The target is an outer membrane beta-barrel protein from Hymenobacter.

Target sequence: MKKLATSLLLLGAATAAHAQTSAGTVLLGGNVGYNSSKEKISSGSYAFENSQQAFRIVPTVGYFITDNLALGLAGGIERGKAKSSYKNDDPYATSNQYELTGRSSSTYVGPFVRYYKMVGEKAAFYGQLDASYRKGSAENERITPSSEIEVVKDNNRGFSSNITPGFVFFPTNKLGLELTLGYLGYYRAKTVQEKTDQMQEWRRENSSFGASFGLQYLNIGASFYLGGK

Starting minibinder sequence: DDAFLKVLKFQKKILAAVKKALKDDEDDDEDDKVTIKVADALEELVEGFEEIFEDDDGLDDDEFSERMKEPIIKAVDKIAEILKEYLQ

The predicted pose of the binder on its target:
């Protein structure tokens, strides 16, 4: 009786804490993130102002190939807007005042693997490794050599790979509420800036490796755990 | 833009699949009912995003930021109320 009761308790606890992430469970979910920032730099008669905002939504589908380990696909879209301005109140200043805007959009998709480590009965930390193909475009205003404003378009393609720590709370046995605050990642991208009447086509290649954490990287989301036993 | 609306529609399909799977479950327990209510609230959130992005060309940066807050706060409030009743 004691061994059976202990086994049932362990199985019950494992089922309650483990059933969401048991092998064979389907993971369906999504995350959103939003951030904005504004910076103003002033000195005497002049001021620079920069602002940006970004919004992203990331649907997710996955499958637990073994207990606590899910494999899947995540894809998403990110939209950014930016504004830069300069003004100078000095009546003798010869520099131009300007306000320049930019917009960007990118989509990405790629495989991920995610491992859960349960913390008590209703919560877990997880680590996610993903790799994504990214494609994007942007339209930015700039000041031409003739001191006019023109719209410049570019397109980019790239790859990224990220390690993302996350936290999930399970208010029910099939629902998780997720939170992430950043990642460690690598990306590489190629950008082609289309020619204009006053400027030739530009090409840029860049890569980056580093860690990014903070509220500007906040993503919140929900995940659903279906079909597990 | 058009790609963004497609992603939002895919997210709605995910939520619909979740609700269908939970409704097809033979056990009609309270956890499944609460989970479906949260999925409904999230579907409303996604629909709120769709409305904003359908109107996007007419919004400046401040208007966009302000409109984004409403569906998010509404969804958080609704989910918090659903869970408050259940976890008590």
């Amino acid at each position: 009786m004691k061994k059976l009761a202990t086994s049932l308790l362990l199985l019950g606890a494992a089922t309650a804490a483990h059933a969401q992430t048991s092998a064979g469970t389907v993971l369906l979910g999504g995350n959103v993130g939003y951030n904005s920032s504004k910076e103003k730099i002033s000195s005497g008669s002049y001021a620079f102002e920069n602002s940006q905002q970004a919004f992203r939504i990331v649907p997710t589908v996955g499958y637990f190939i073994t207990d606590n380990l899910a494999l899947g696909l995540a894809g998403g879209i990110e939209r950014g807007k930016a504004k830069s301005s300069y003004k100078n109140d000095d009546p003798y200043a010869t520099s131009n005042q300007y306000e320049l805007t930019g917009r960007s959009s990118s989509t990405y998709v790629g495989p991920f693997v995610r491992y859960y480590k349960m913390v008590g009965e209703k919560a877990a930390f997880y680590g996610q490794l993903d790799a994504s193909y990214r494609k994007g475009s942007a339209e930015n205003e700039r000041i031409t050599p003739s001191s006019e404003i023109e719209v410049v378009k570019d397109n980019n393609r790239g790859f990224s790979s990220n390690i993302t720590p996350g936290f999930v709370f399970f208010p029910t046995n099939k629902l998780g509420l997720e939170l992430t605050l950043g990642y460690l990642g690598y990306y590489r991208a190629k950008t082609v800036q289309e020619k204009t009447d006053q400027m030739q086509e530009w090409r840029r290649e860049n890569s980056s490796f580093g860690a990014s954490f903070g509220l500007q990287y906040l993503n919140i989301g929900a995940s659903f755990y279906l079909g597990g036993k | 833009d058009d790609a963004f609306l497609k992603v939002l529609k895919f997210q709605k399909k995910i939520l619909a699949a979740v609700k269908k799977a939970l409704k097809d479950d033979e056990d009609d327990d309270e956890d499944d009912k609460v989970t479906i209510k949260v999925a409904d609230a999230l579907e409303e959130l996604v629909e709120g995003f769709e409305e904003i992005f359908e109107d996007d060309d007419g919004l400046d940066d401040d208007e966009f930021s302000e409109r984004m807050k409403e569906p998010i706060i509404k969804a958080v409030d609704k989910i918090a109320e659903i869970l408050k009743e259940y976890l008590q």

All structures and mutation effects described here come from computational prediction, and none has been measured.

Problem: The starting design is the first parent sequence, and its L83, in helix 3, rests against target P171. Would swapping it for the L83->F variant improve predicted binding?

Solution: No, a predicted setback, so the parent sequence stays. The ring reaches target L177 as well as P171, but binder D31 loses its hydrogen bond to the backbone of target N173. The extra bulk may shift the binder against this loop.

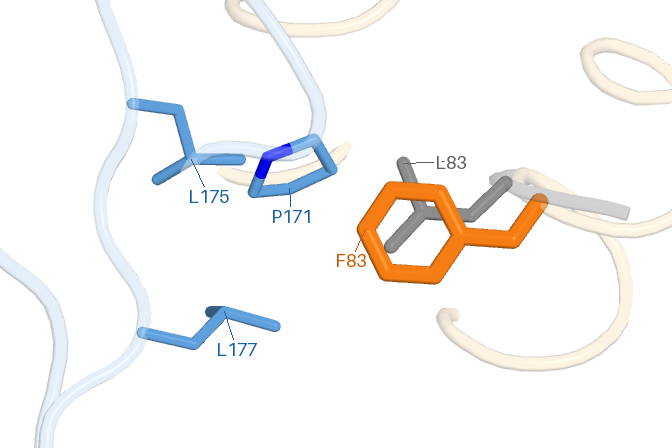
L83->F is shown near target P171, L175 and L177, with the old side chain gray, the new one orange and target residues blue. Only one of the repeated predictions is pictured each time, with dashes for its possible hydrogen bonds; the discussion ignores those that don't recur across predictions.

Problem: Binder D31, in helix 2, touches target T172 and hydrogen-bonds to the N173 backbone. Is the D31->L variant an improvement over the parent sequence?

Solution: No, it is predicted to be a large step backward and is dropped. The leucine cannot be placed with confidence, so the reason is uncertain. A purely hydrocarbon side chain may be a poor match for this polar stretch of loop.

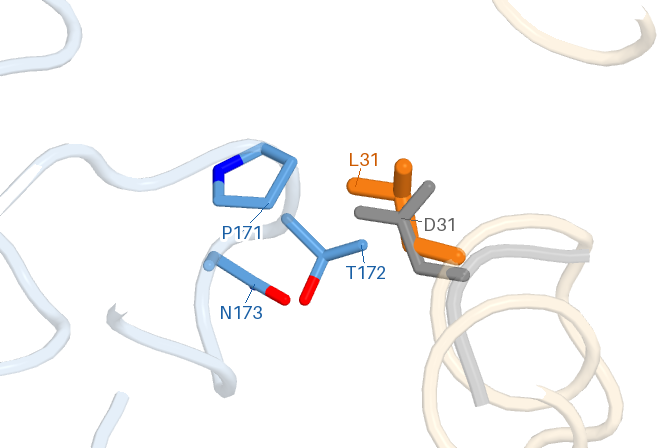
D31->L is shown with target P171, T172 and N173.

Problem: Binder Q11, in helix 1, hydrogen-bonds to the backbone of target G29 and lies against P59. Is the interaction likely to be reinforced by Q11->Y?

Solution: No, it is predicted to be badly undermined, and Q11 stays. Tyrosine meets target G30 and P59 and bonds to the V58 backbone instead. Binder V18 loses target L28, and the bond to target N173 goes, suggesting that the large ring displaces the binder.

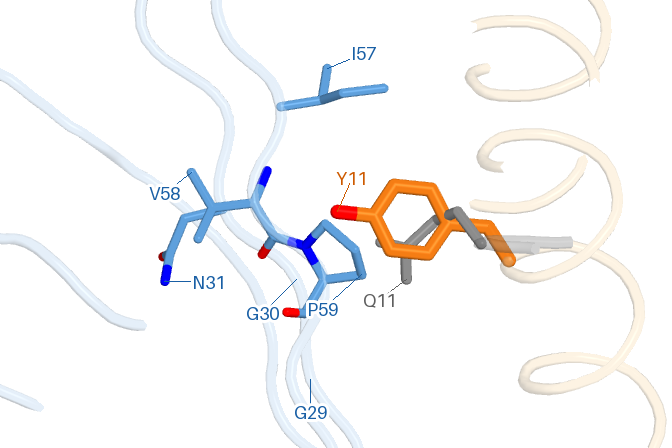
Q11->Y is shown with target G29, G30, V58 and P59.

Problem: Binder V34, in helix 2, touches target T172, while binder L87, in helix 3, touches target F169. Does V34->R/L87->Q make the binder bind better?

Solution: No, predicted binding is worse, and neither mutation is kept. R34 only grazes target T172, and Q87 has no lasting partner. New polar contacts from binder D61 and D62 apparently fail to offset the lost nonpolar packing, though the two mutations cannot be judged separately.

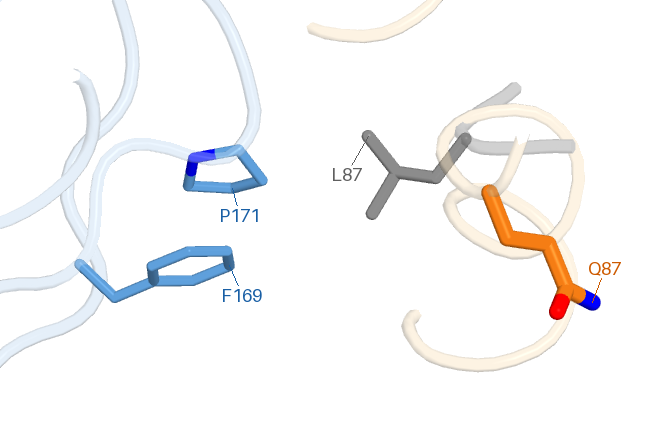
L87->Q is shown with target F169 and P171.

Problem: Binder T35, in helix 2, hydrogen-bonds to target T172 and sits against F224. Would replacing the parent sequence with the T35->V variant help?

Solution: No, the prediction is a major setback, so T35 remains. Valine has a similar shape and contacts target T172, L175 and F224, but it has no hydroxyl. The missing hydrogen bond probably helps position the binder, since contacts with target N173, Q53 and R79 also disappear.

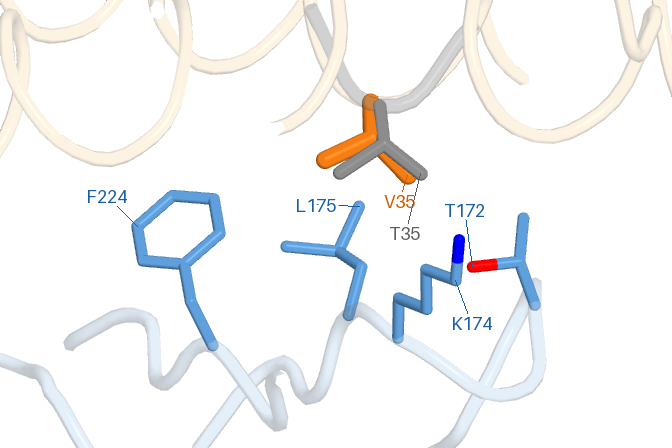
T35->V is shown with target T172, K174, L175 and F224.

Problem: Binder I14, in helix 1, leans on target L28. Is the I14->A variant a better binder than the parent sequence?

Solution: No, it is a large step backward in the model and is discarded. Alanine hardly reaches target L28, binder V18 loses that residue too, and the bonds to the target G29 and N173 backbones vanish. This nonpolar strand surface seems to need more than a methyl group.

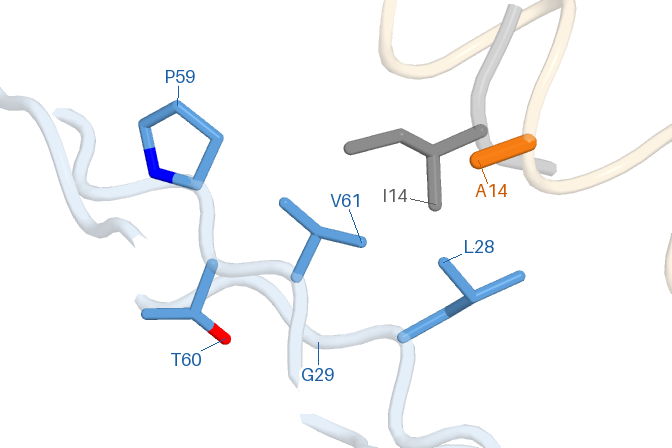
I14->A is shown with target L28, G29, P59 and V61.

Problem: Binder F49, in helix 2, lies against target F55. Is F49->M likely to strengthen the interaction?

Solution: No, it is expected to weaken it, and F49 stays. Methionine still touches target F55, while binder Q11 loses its bond to target G29. A flexible chain may brace this aromatic patch less well than a rigid ring.

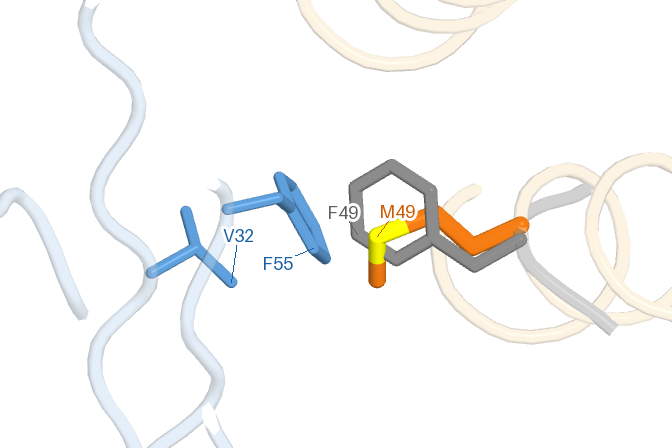
F49->M is shown with target V32 and F55.

Problem: Binder D56, in helix 2, makes no consistent contact with the target. Does D56->T improve binding?

Solution: No, computed binding falls, so D56 is retained. Threonine finds no stable partner either, although binder V7 and D61 gain contacts elsewhere. The contacts do not explain this result.

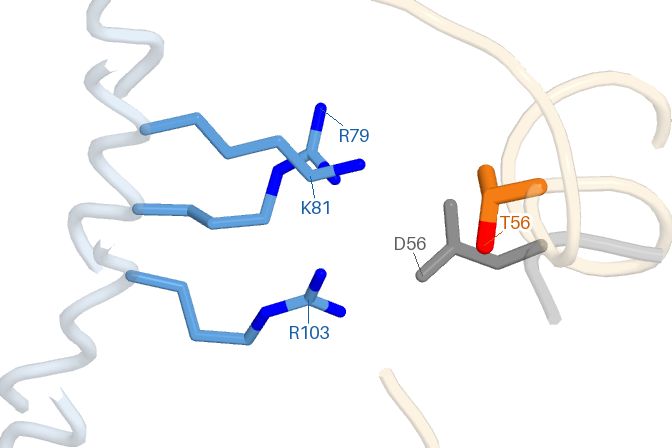
D56->T is shown with target R79, K81 and R103.

Problem: Binder D1, at the N-terminus, has no regular target partner, and binder F64, in helix 3, rests on target R79. Would switching to the D1->E/F64->L variant be an improvement?

Solution: No, a severe predicted setback, and both mutations are dropped. E1 brushes target R79, and L64 meets target Q53 instead. Hydrogen bonds to target G29, N173 and Q53 are lost. Removing the ring from the arginine is a plausible cause, but this pair does not isolate it.

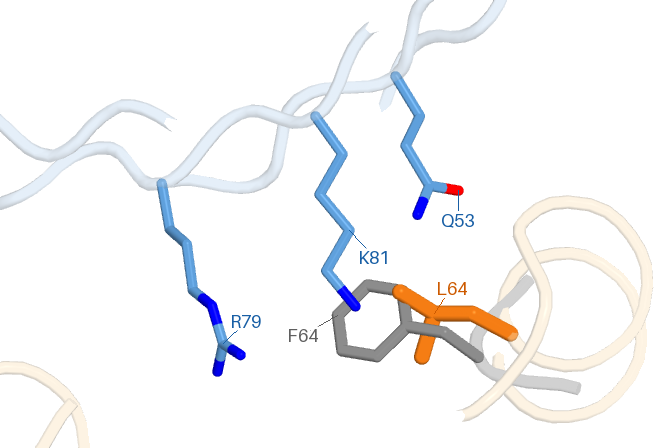
F64->L is shown with target Q53, R79 and K81.

Problem: In binder helix 1, F4 covers target F55, I77 and R79, while L22 contacts target K174 and L226. Is the F4->D/L22->V variant an advance on the parent sequence?

Solution: No, it is a predicted step backward and is set aside. D4 keeps target I77 and forms a salt bridge with R79 but gives up F55. The shorter V22 scarcely reaches its old partners. Lost packing at either end of the helix may outweigh the new charge pair.

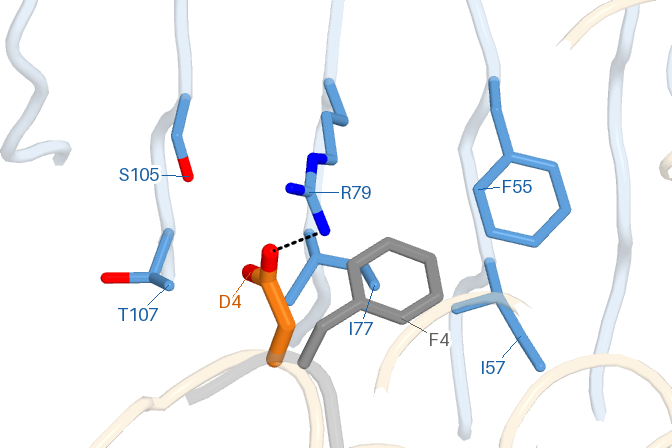
F4->D is shown with target F55, I77, R79 and S105.

Problem: Binder D1 lacks a lasting contact, and binder Y86, in helix 3, only skims target P171 and T172. Is the interaction likely to be reinforced by D1->N/Y86->V?

Solution: No, the model has it undermined, and the parent sequence stands. N1 hydrogen-bonds to target R79, and V86 retains only a faint contact with target P171. Bonds to the target G29 and N173 backbones disappear, which may reflect poorer seating caused by either mutation.

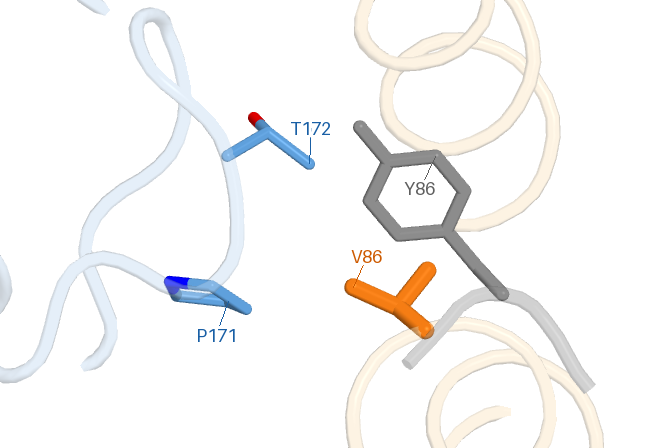
Y86->V is shown with target P171 and T172.

Problem: Binder F4 touches target F55, I77 and R79, and binder S65, in helix 3, hydrogen-bonds to target Y34 and Q53. Does F4->E/S65->F make the binder bind better?

Solution: Yes, predicted binding goes up, and this variant becomes the parent sequence. E4 keeps target I77, forms a salt bridge with R79 and hydrogen-bonds to S105. F65 spreads over target Q53, A54, R79, G80 and K81, and binder V7, L8 and F49 gain contacts too.

Glutamate reaches farther than aspartate, and the target's small alanine and glycine probably leave room for a ring to lie on the barrel wall. Either mutation, or both, could account for the gain.

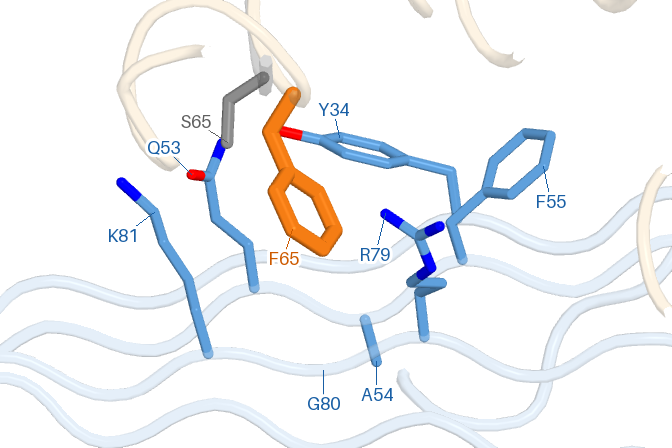
S65->F is shown with target Q53, A54, R79, G80 and K81, the old binder overlaid on the new pose.

Problem: Binder L15, in helix 1, sits against target F224. Would swapping the new parent sequence for its L15->F variant help?

Solution: Yes, a predicted improvement, and F15 joins the parent sequence. Its partner is still target F224, with no contacts changing elsewhere. The broader aromatic surface probably fits against that ring better than leucine does.

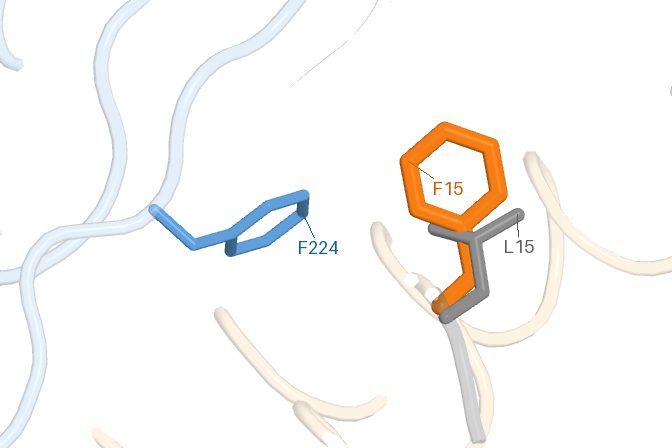
L15->F is shown with target F224.

Problem: Binder L87 now touches both F169 and P171 of the target. Is the L87->F variant an improvement over the parent sequence?

Solution: No, it is predicted to be on par, so L87 stays. The ring keeps target P171 but loses F169, while the backbone of binder F65 gains a hydrogen bond to target Y34. These changes may cancel, or the position may simply be tolerant.

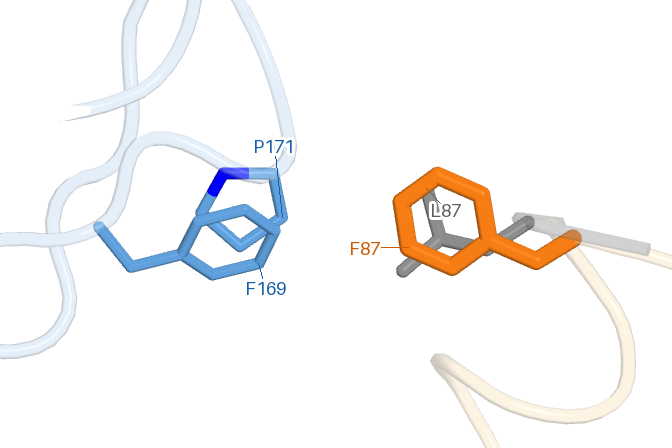
L87->F is shown with target F169 and P171.

Problem: Binder F49 contacts target V32, F55 and I57, and binder F65 covers the patch around target A54 and G80. Is F49->R/F65->M likely to reinforce the interaction?

Solution: No, it is expected to undermine it, and both rings are retained. R49 keeps only target I57. M65 touches target Q53, A54, F55 and K81 but leaves R79 and G80. A charge on a nonpolar patch and the loss of a flat ring could each contribute.

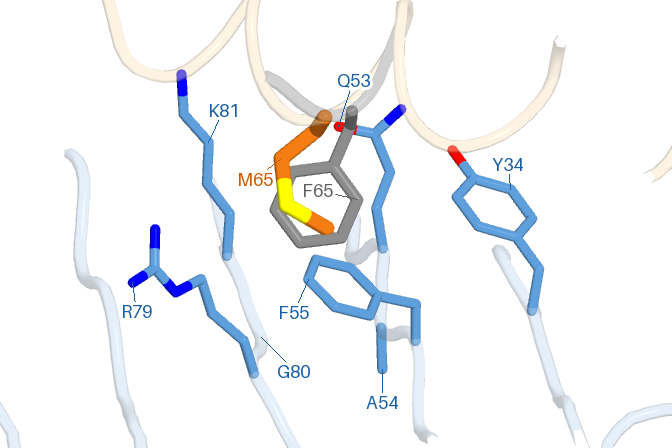
F65->M is shown with target Q53, A54, F55, R79, G80 and K81.

Problem: In binder helix 3, F64 rests on target R79 and L83 on target P171. Does F64->L/L83->A give better binding?

Solution: No, modelled binding is far worse, and the variant is discarded. L64 hardly reaches target R79, and A83 has no stable contact. Binder F49 and F53 lose contacts too, despite a new salt bridge from binder D61 to target R79. Shrinking both side chains probably removes support at both ends of the helix, in unknown proportions.

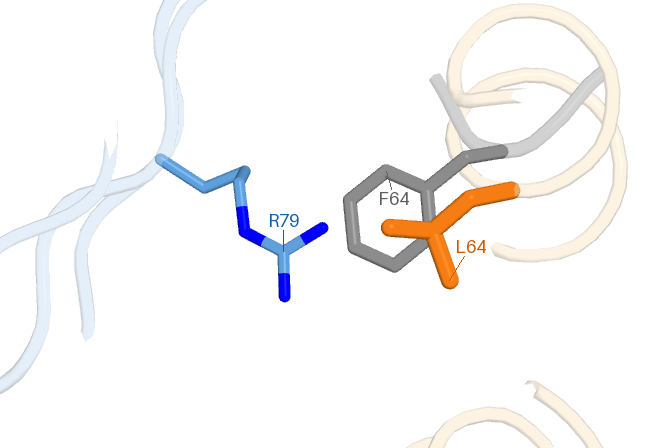
F64->L is shown with target R79.

Problem: Binder Q11 bonds to the target G29 backbone and touches P59, while binder L87 meets target F169 and P171. Would moving to the Q11->N/L87->K variant improve the design?

Solution: No, the prediction is a lateral change, and the parent sequence stays. N11 keeps target P59 without the hydrogen bond, and K87 has no lasting contact. Binder F15 gains target G29 and binder F64 gains target F55. These may compensate, or the lost contacts may matter little here.

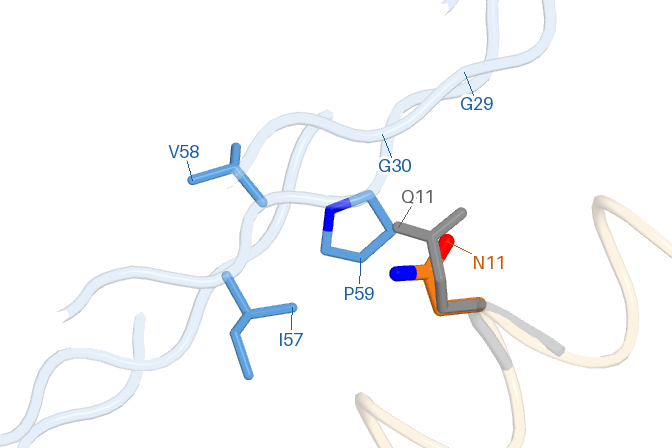
Q11->N is shown with target G29, G30 and P59.

Problem: Binder L8, in helix 1, lies against target I57 and I77, and binder D25, in a loop, forms a salt bridge with target K174. Is the L8->V/D25->N variant better than the parent sequence?

Solution: No, computed binding is about level, and neither mutation is adopted. V8 only brushes the two isoleucines, and N25 loses the salt bridge. Other binder residues also engage these target side chains, which may cushion the losses.

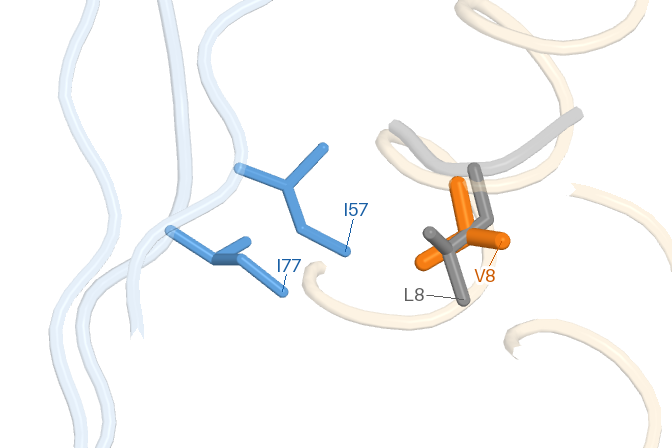
L8->V is shown with target I57 and I77.

The best design overall carries F4->E/L15->F/S65->F. It is predicted to bind better than the starting design, and its interface is modelled with confidence.

Final sequence: DDAELKVLKFQKKIFAAVKKALKDDEDDDEDDKVTIKVADALEELVEGFEEIFEDDDGLDDDEFFERMKEPIIKAVDKIAEILKEYLQ

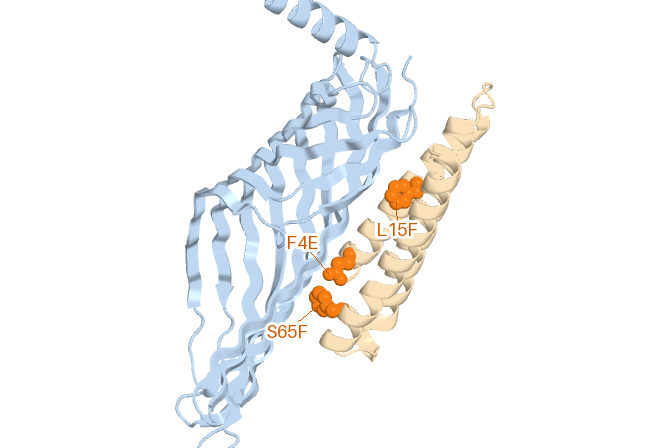
The final complex is shown with the target pale blue, the binder pale orange and the side chains changed by F4->E/L15->F/S65->F as orange spheres.

The predictions favor a binder that lays substantial hydrophobic side chains along the barrel's strands, with polar partners at the edges. An aromatic ring at binder position 15, against target F224, is the one gain traced to a single mutation. Single mutations also support isoleucine over alanine at binder position 14, against target L28, and phenylalanine over methionine at 49, against target F55. Binder E4, paired with target R79 and S105, and binder F65, over target A54 and G80, are favored as a combination. Binder F64 looks worth keeping, although it is only ever replaced alongside another mutation.

At the target loop from P171 to K174, the predictions favor the hydroxyl of binder T35, the polar D31, and leucine rather than phenylalanine at binder position 83. Binder positions 8, 25 and 87 appear more forgiving in the improved design, and position 11 accepts asparagine there when paired with K87.

The changes to avoid, by these predictions, are making binder positions 31 or 35 nonpolar, placing a bulky tyrosine at 11, trimming 14, shrinking 64 and 83 together, and removing the ring at 49. An added contact is not enough on its own, since several variants gain one and still fare worse in the model.